# Designing a minibinder against a Myxococcia thioesterase domain-containing protein

Target sequence: MSQENSDFNTALGIKSERSEDGVCEMTLDVDARHMSIAQRVHGGVFFTMLDTAMGSAVASTLEEGRGCATIEAKINYFRPVQQGRIRVIARCVNKSRRTAYTEGEVLDAEDRLICKGTGTFMLTETMTQKEREGG

Starting binder sequence: SEAAEVEEVQERSQEILILNFKALRAHNNGNKALAMEYLEEIASRLEELIAIAEGYLAGMTEPALKETMESLLDQAKETLSNTQEYIAKQKAKQ

All structures and binding effects described here are computed, and none has been measured.

## The middle of the first helix

The first step mutates binder Phe21 to Ala, Leu24 to Asn and His27 to Phe, and the result is predicted to bind worse. Originally, Phe21 rests against target Ile14, Thr48, Met49 and Thr52, Leu24 against target Phe8, Leu12, Ile14 and Met26, and His27 hydrogen-bonds to target Asn5. The mutant cannot be placed reliably. Lost hydrophobic bulk is a plausible cause, though the mutations are not separated.

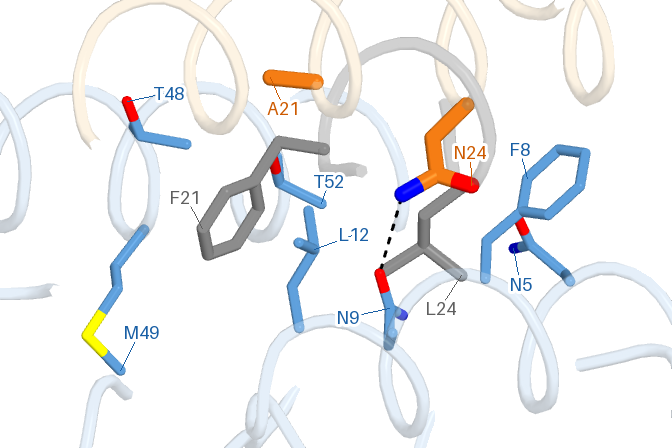
Leu24 to Asn and Phe21 to Ala near target Phe8, Leu12 and Met49, with old side chains gray, new ones orange and target residues blue. Throughout, dashed lines are the polar contacts of just the one model drawn; only those that persist from model to model count as bonds in the text.

Changing Phe21 to Trp and Ser71 to Ala also underperforms the starting design in silico. Ser71, in the third helix, only grazes target Ala32, so suspicion falls on the larger ring at position 21. It may not fit, but the mutant's pose is too uncertain to tell.

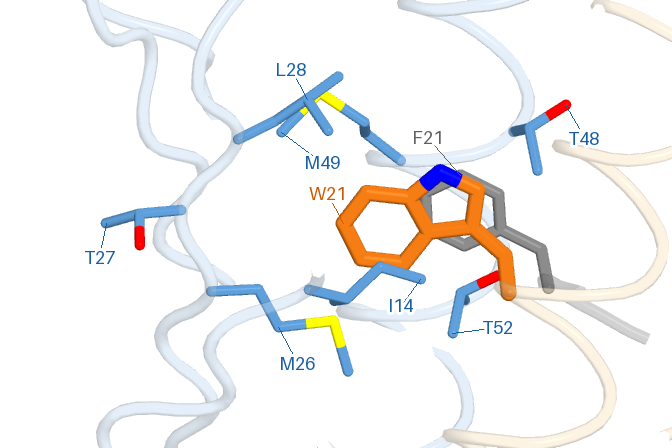
Phe21 to Trp, with target Ile14, Met26, Thr48, Met49 and Thr52.

With Asn20 to Val, Phe21 to Tyr and Ala23 to Met, the design is predicted to bind far worse, and no dependable complex emerges. Asn20 and Ala23 originally flank target Leu12. Tyrosine's hydroxyl could be costly in the largely nonpolar site around Phe21, although its companions may share the blame.

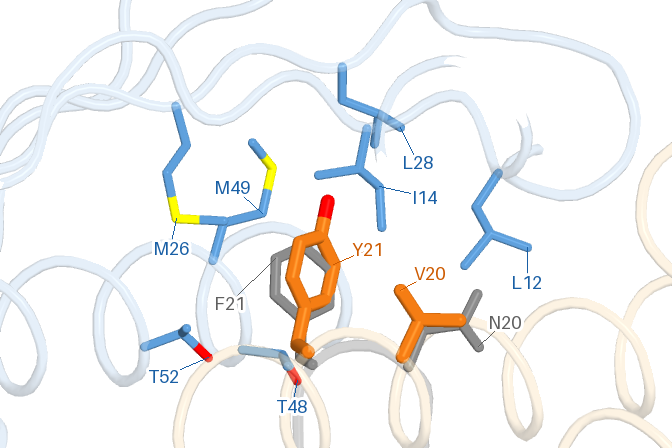
Phe21 to Tyr and Asn20 to Val, with target Leu12, Ile14, Met26 and Met49.

## Polar contacts and the second helix

Asn31 to Ser with Lys32 to Arg leaves predicted binding about the same, so the starting design stays. In the binder's loop, serine only skims target Met127, which asparagine leaned on. At the start of the second helix, arginine keeps lysine's salt bridge to target Glu4, suggesting that either positive residue serves.

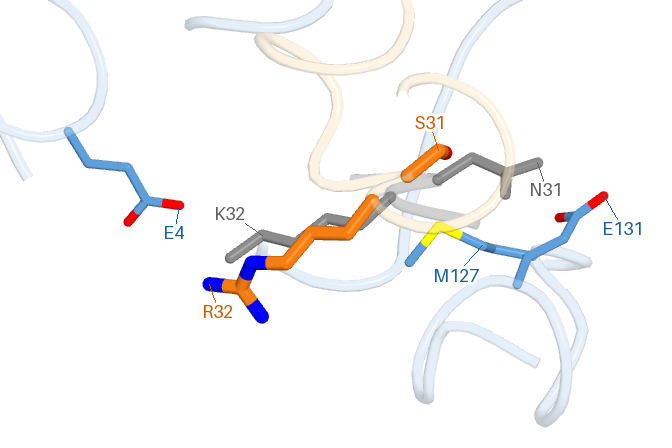
Asn31 to Ser and Lys32 to Arg, with target Glu4, Met127 and Glu131.

Arg25 to Met, alone, underperforms in silico. This first-helix arginine forms a salt bridge with target Asp51 and hydrogen bonds to target Thr70 and the Cys68 backbone. The mutant's placement is uncertain, but methionine has neither charge nor a side-chain donor, which likely explains the loss.

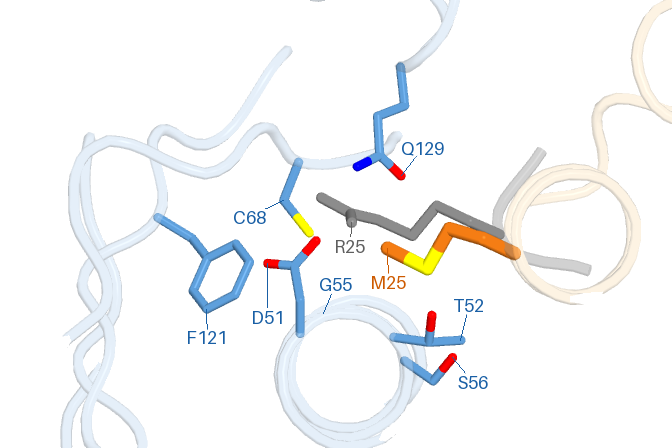
Arg25 to Met, with target Asp51, Cys68 and Phe121.

The single mutation Gln14 to Ala is predicted to bind worse. From the first helix, glutamine hydrogen-bonds to the backbone of target Met35 and lies against target His42. Alanine presumably lacks the reach and polarity for this, and the model finds no convincing pose.

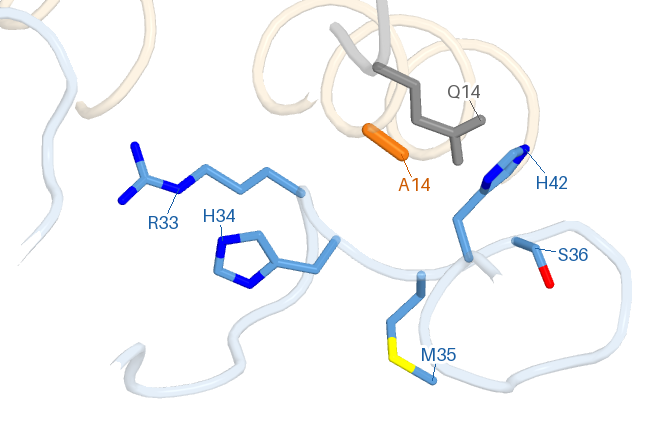
Gln14 to Ala, with target Arg33, His34, Met35 and His42.

Pairing Arg25 to Ile with Ala33 to Asp gives a design that underperforms in silico, again without a trustworthy pose. Ala33, in the second helix, has no lasting target contact. The result fits the idea that a nonpolar residue cannot do Arg25's job, though the added negative charge may matter too.

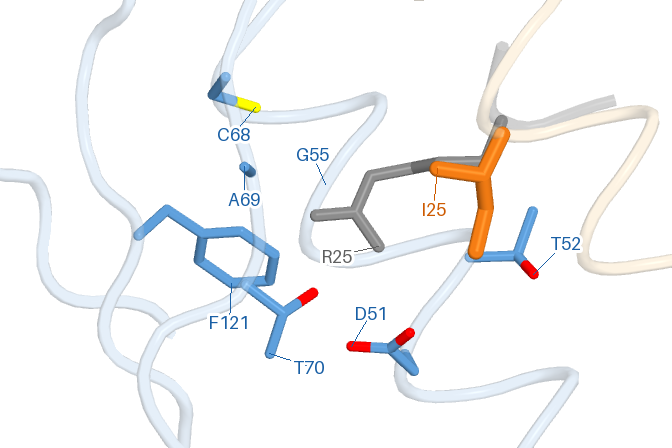
Arg25 to Ile, with target Asp51, Cys68, Thr70 and Phe121.

Ala35 to Met with Asn82 to Gln is predicted to bind worse, leaving the starting design in place. Ala35 sits against target Phe8, while third-helix Asn82 brushes target Thr10 and Ala11. Longer side chains might crowd this region, but the mutant's position is too doubtful to confirm that.

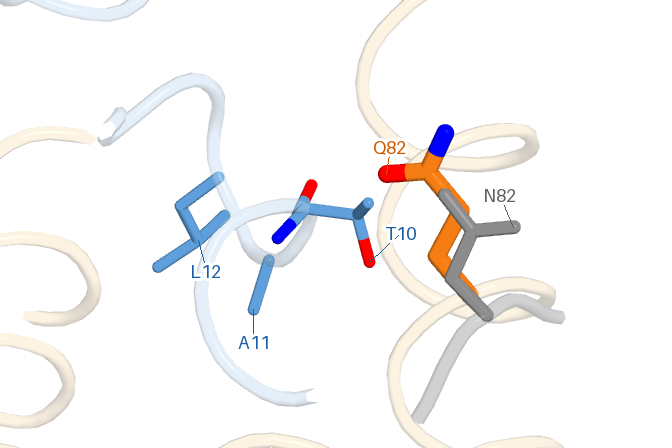
Asn82 to Gln, with target Thr10, Ala11 and Leu12.

## The third helix and its neighbors

Leu72 to Phe outperforms the starting design in silico and becomes the best design so far. Leucine touched target Ala32 and Arg33; the new ring concentrates on Arg33, whose long side chain can lie along an aromatic face. Binder Ser13 also gains a hydrogen bond to that arginine's backbone, so the benefit may include a small shift in seating.

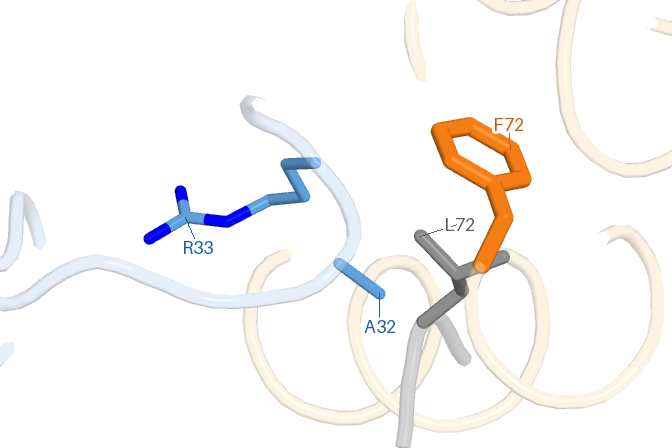
Leu72 to Phe, with target Ala32 and Arg33.

Next come Gln14 to Ile and Leu39 to Asn, which together are predicted to bind far worse and are dropped. Isoleucine meets target His34 and His42 but has no side-chain hydrogen-bonding group. In the second helix, asparagine hardly reaches target Phe8, which leucine covered. Either polarity swap could be responsible.

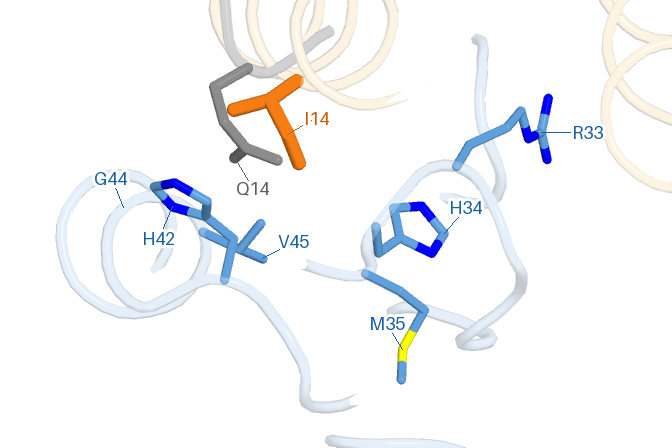
Gln14 to Ile, with target His34, Met35 and His42.

Asn29 to Ser with Thr79 to Trp is predicted to bind better, and both are carried forward. Position 29 makes no steady target contact either way. Tryptophan gives up threonine's hydrogen bond to target Arg33 but still lies against it, and binder Asn20 gains a hydrogen bond to the target Leu12 backbone. The broad indole is the likelier contributor, though it is not tested alone.

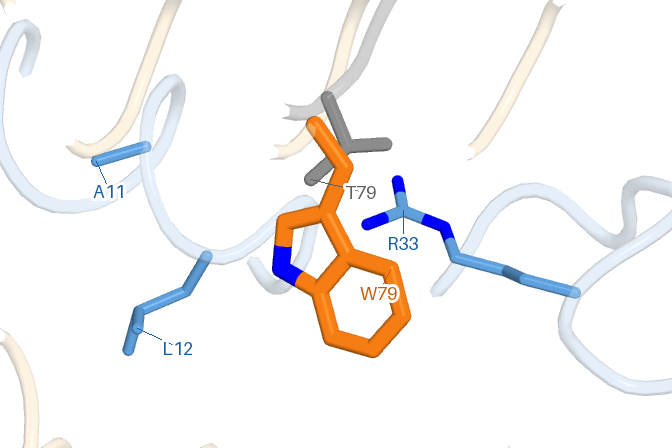
Thr79 to Trp, with target Ala11, Leu12 and Arg33.

Mutating Leu39 to Met while returning Phe72 to Leu underperforms the best design so far by a wide margin in silico. Methionine keeps contact with target Phe8 and adds target Leu12, but Leu72 loses target Arg33. Binder Glu7 and Gln10 also lose contacts along target Met35 to Ile37. This agrees with the earlier benefit of Phe72, without clearing Met39.

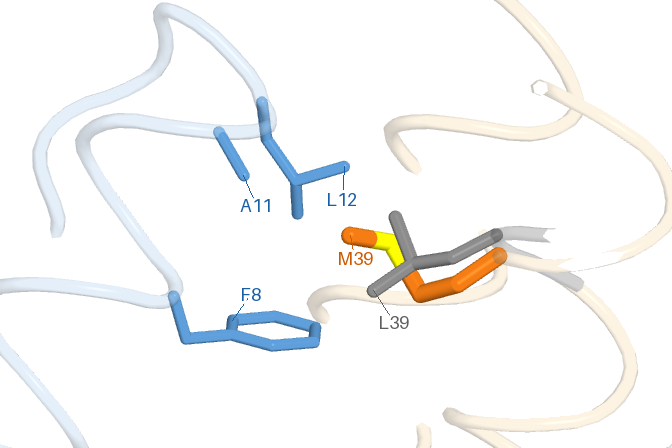
Leu39 to Met, with target Phe8, Ala11 and Leu12.

## Along the first and third helices

Asn20 to Ala, His27 to Tyr and Thr83 to Ala jointly outperform in silico and make the new best design so far. Tyrosine retains the hydrogen bond to target Asn5 and the contact with target Phe8, and now rests against Asn5 too. Ala20 surrenders the hydrogen bond to target Leu12, while binder Ala23 settles against that leucine. Position 83 stays marginal. A closer fit may explain the gain, which belongs to the whole set.

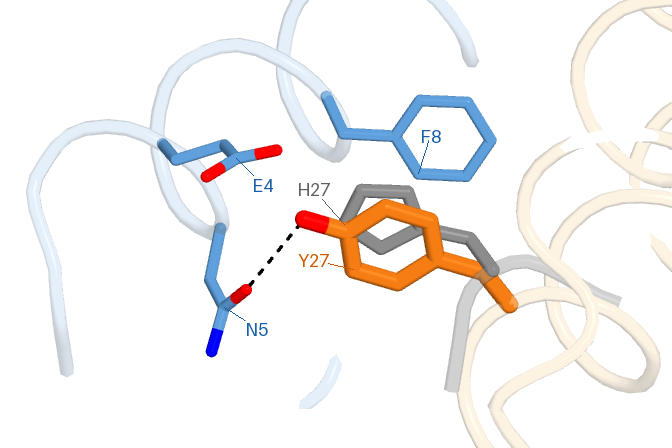
His27 to Tyr, with target Glu4, Asn5 and Phe8.

Ala3 to Val makes essentially no difference to predicted binding and is not kept. Near the binder's N-terminus, valine makes fuller contact with target Ile37, while binder Asn31 loses target Met127. Extra contact at this edge seems to buy little.

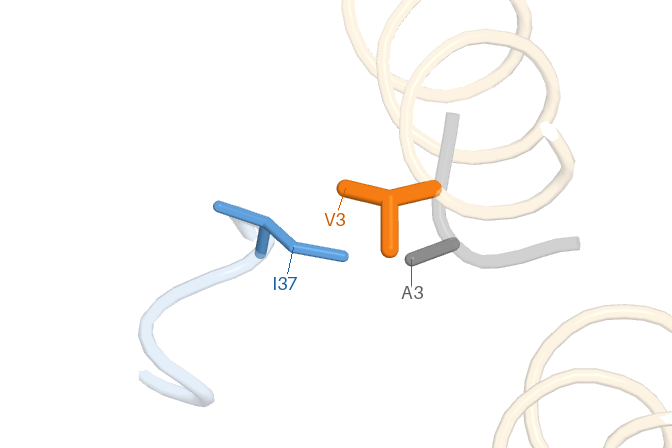
Ala3 to Val, with target Ile37.

Arg25 to Lys with Gln75 to Phe performs about the same in silico, and is also set aside. By now Arg25 no longer shows its salt bridge to target Asp51. Lysine keeps its contact with target Gly55 but loses the hydrogen bond to the target Cys68 backbone. Phe75 covers target Asp31 and Arg33, as glutamine did. A positive charge at 25 may suffice, or the mutations may offset each other.

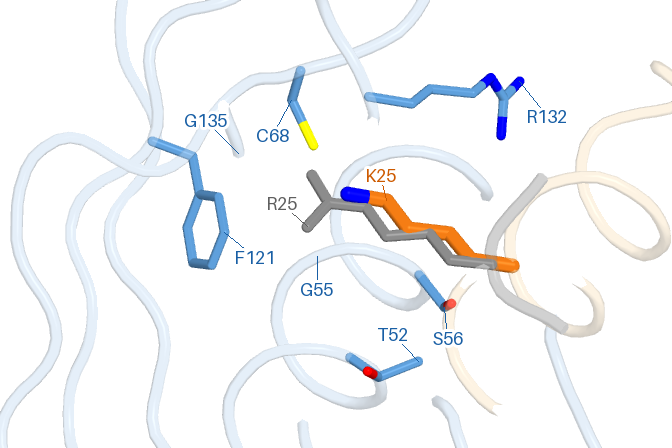
Arg25 to Lys, with target Gly55, Cys68 and Phe121.

The combination of Gln14 to Gly and Leu24 to Tyr is predicted to bind far worse and is discarded. Glycine, a poor helix former, loses the hydrogen bonds Gln14 now makes to the target Arg33 and His34 backbone. Tyrosine gains one to target Glu17 but leaves target Leu12, Ser16 and Met26. Binder Lys32 also loses its salt bridge. The new hydrogen bond apparently cannot repay these losses.

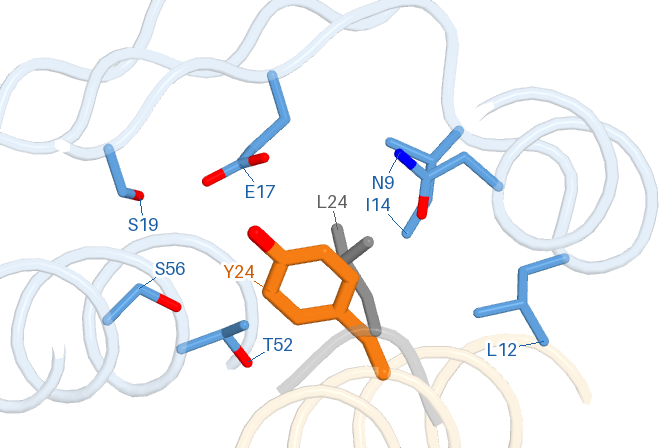
Leu24 to Tyr, with target Leu12, Ile14, Glu17 and Thr52.

Thr68 to Ile with Gln75 to Tyr is predicted to bind better, and both are kept. Isoleucine reaches target Gln39, where threonine had no stable contact. Tyrosine lies over target Asp31 and Arg33, and binder Lys89 gains a salt bridge to target Asp7. Broader third-helix coverage may be the reason, though neither mutation is isolated.

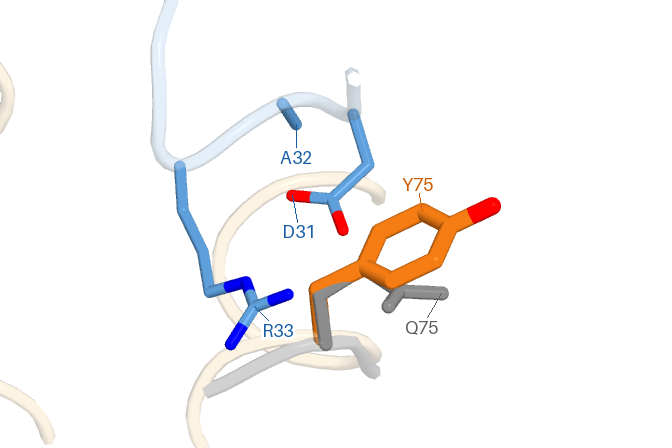
Gln75 to Tyr, with target Asp31, Ala32 and Arg33.

## The resulting interface

That last step gives the best design overall, which far outperforms the starting design in silico and has a confidently predicted interface. Its new residues are Ala20, Tyr27, Ser29, Ile68, Phe72, Tyr75, Trp79 and Ala83.

Final binder sequence: SEAAEVEEVQERSQEILILAFKALRAYNSGNKALAMEYLEEIASRLEELIAIAEGYLAGMTEPALKEIMESFLDYAKEWLSNAQEYIAKQKAKQ

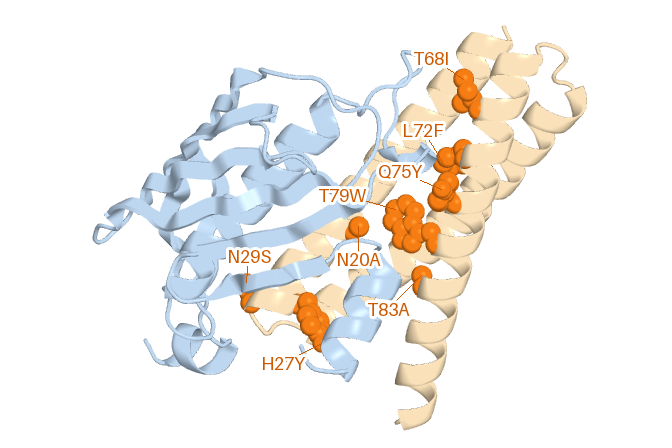
The final complex, with the target pale blue, the binder pale orange and side chains that differ from the start as orange spheres.

## What the target wants from a binder

The predictions favor a hydrophobic first-helix center, with Phe21 and Leu24 against target Ile14, Met26 and their neighbors. Around it, they favor Gln14 for hydrogen bonding to the target backbone, arginine or perhaps lysine at 25, Tyr27 beside target Asn5 and Phe8, and a positive residue at 32 facing target Glu4.

On the third helix, they favor aromatic rings around target Arg33. Phe72 has the most direct support, while Tyr75, Trp79 and nearby Ile68 arrive in paired mutations. In the final model, Trp79 also hydrogen-bonds to the backbone of target Ala11 and Leu12.

The predictions argue against nonpolar replacements at 14 and 25. Every design that replaces Phe21, Leu24, Ala35 or Leu39 also fares worse, always with other mutations present, so those residues are best retained, with less certainty about each one's share.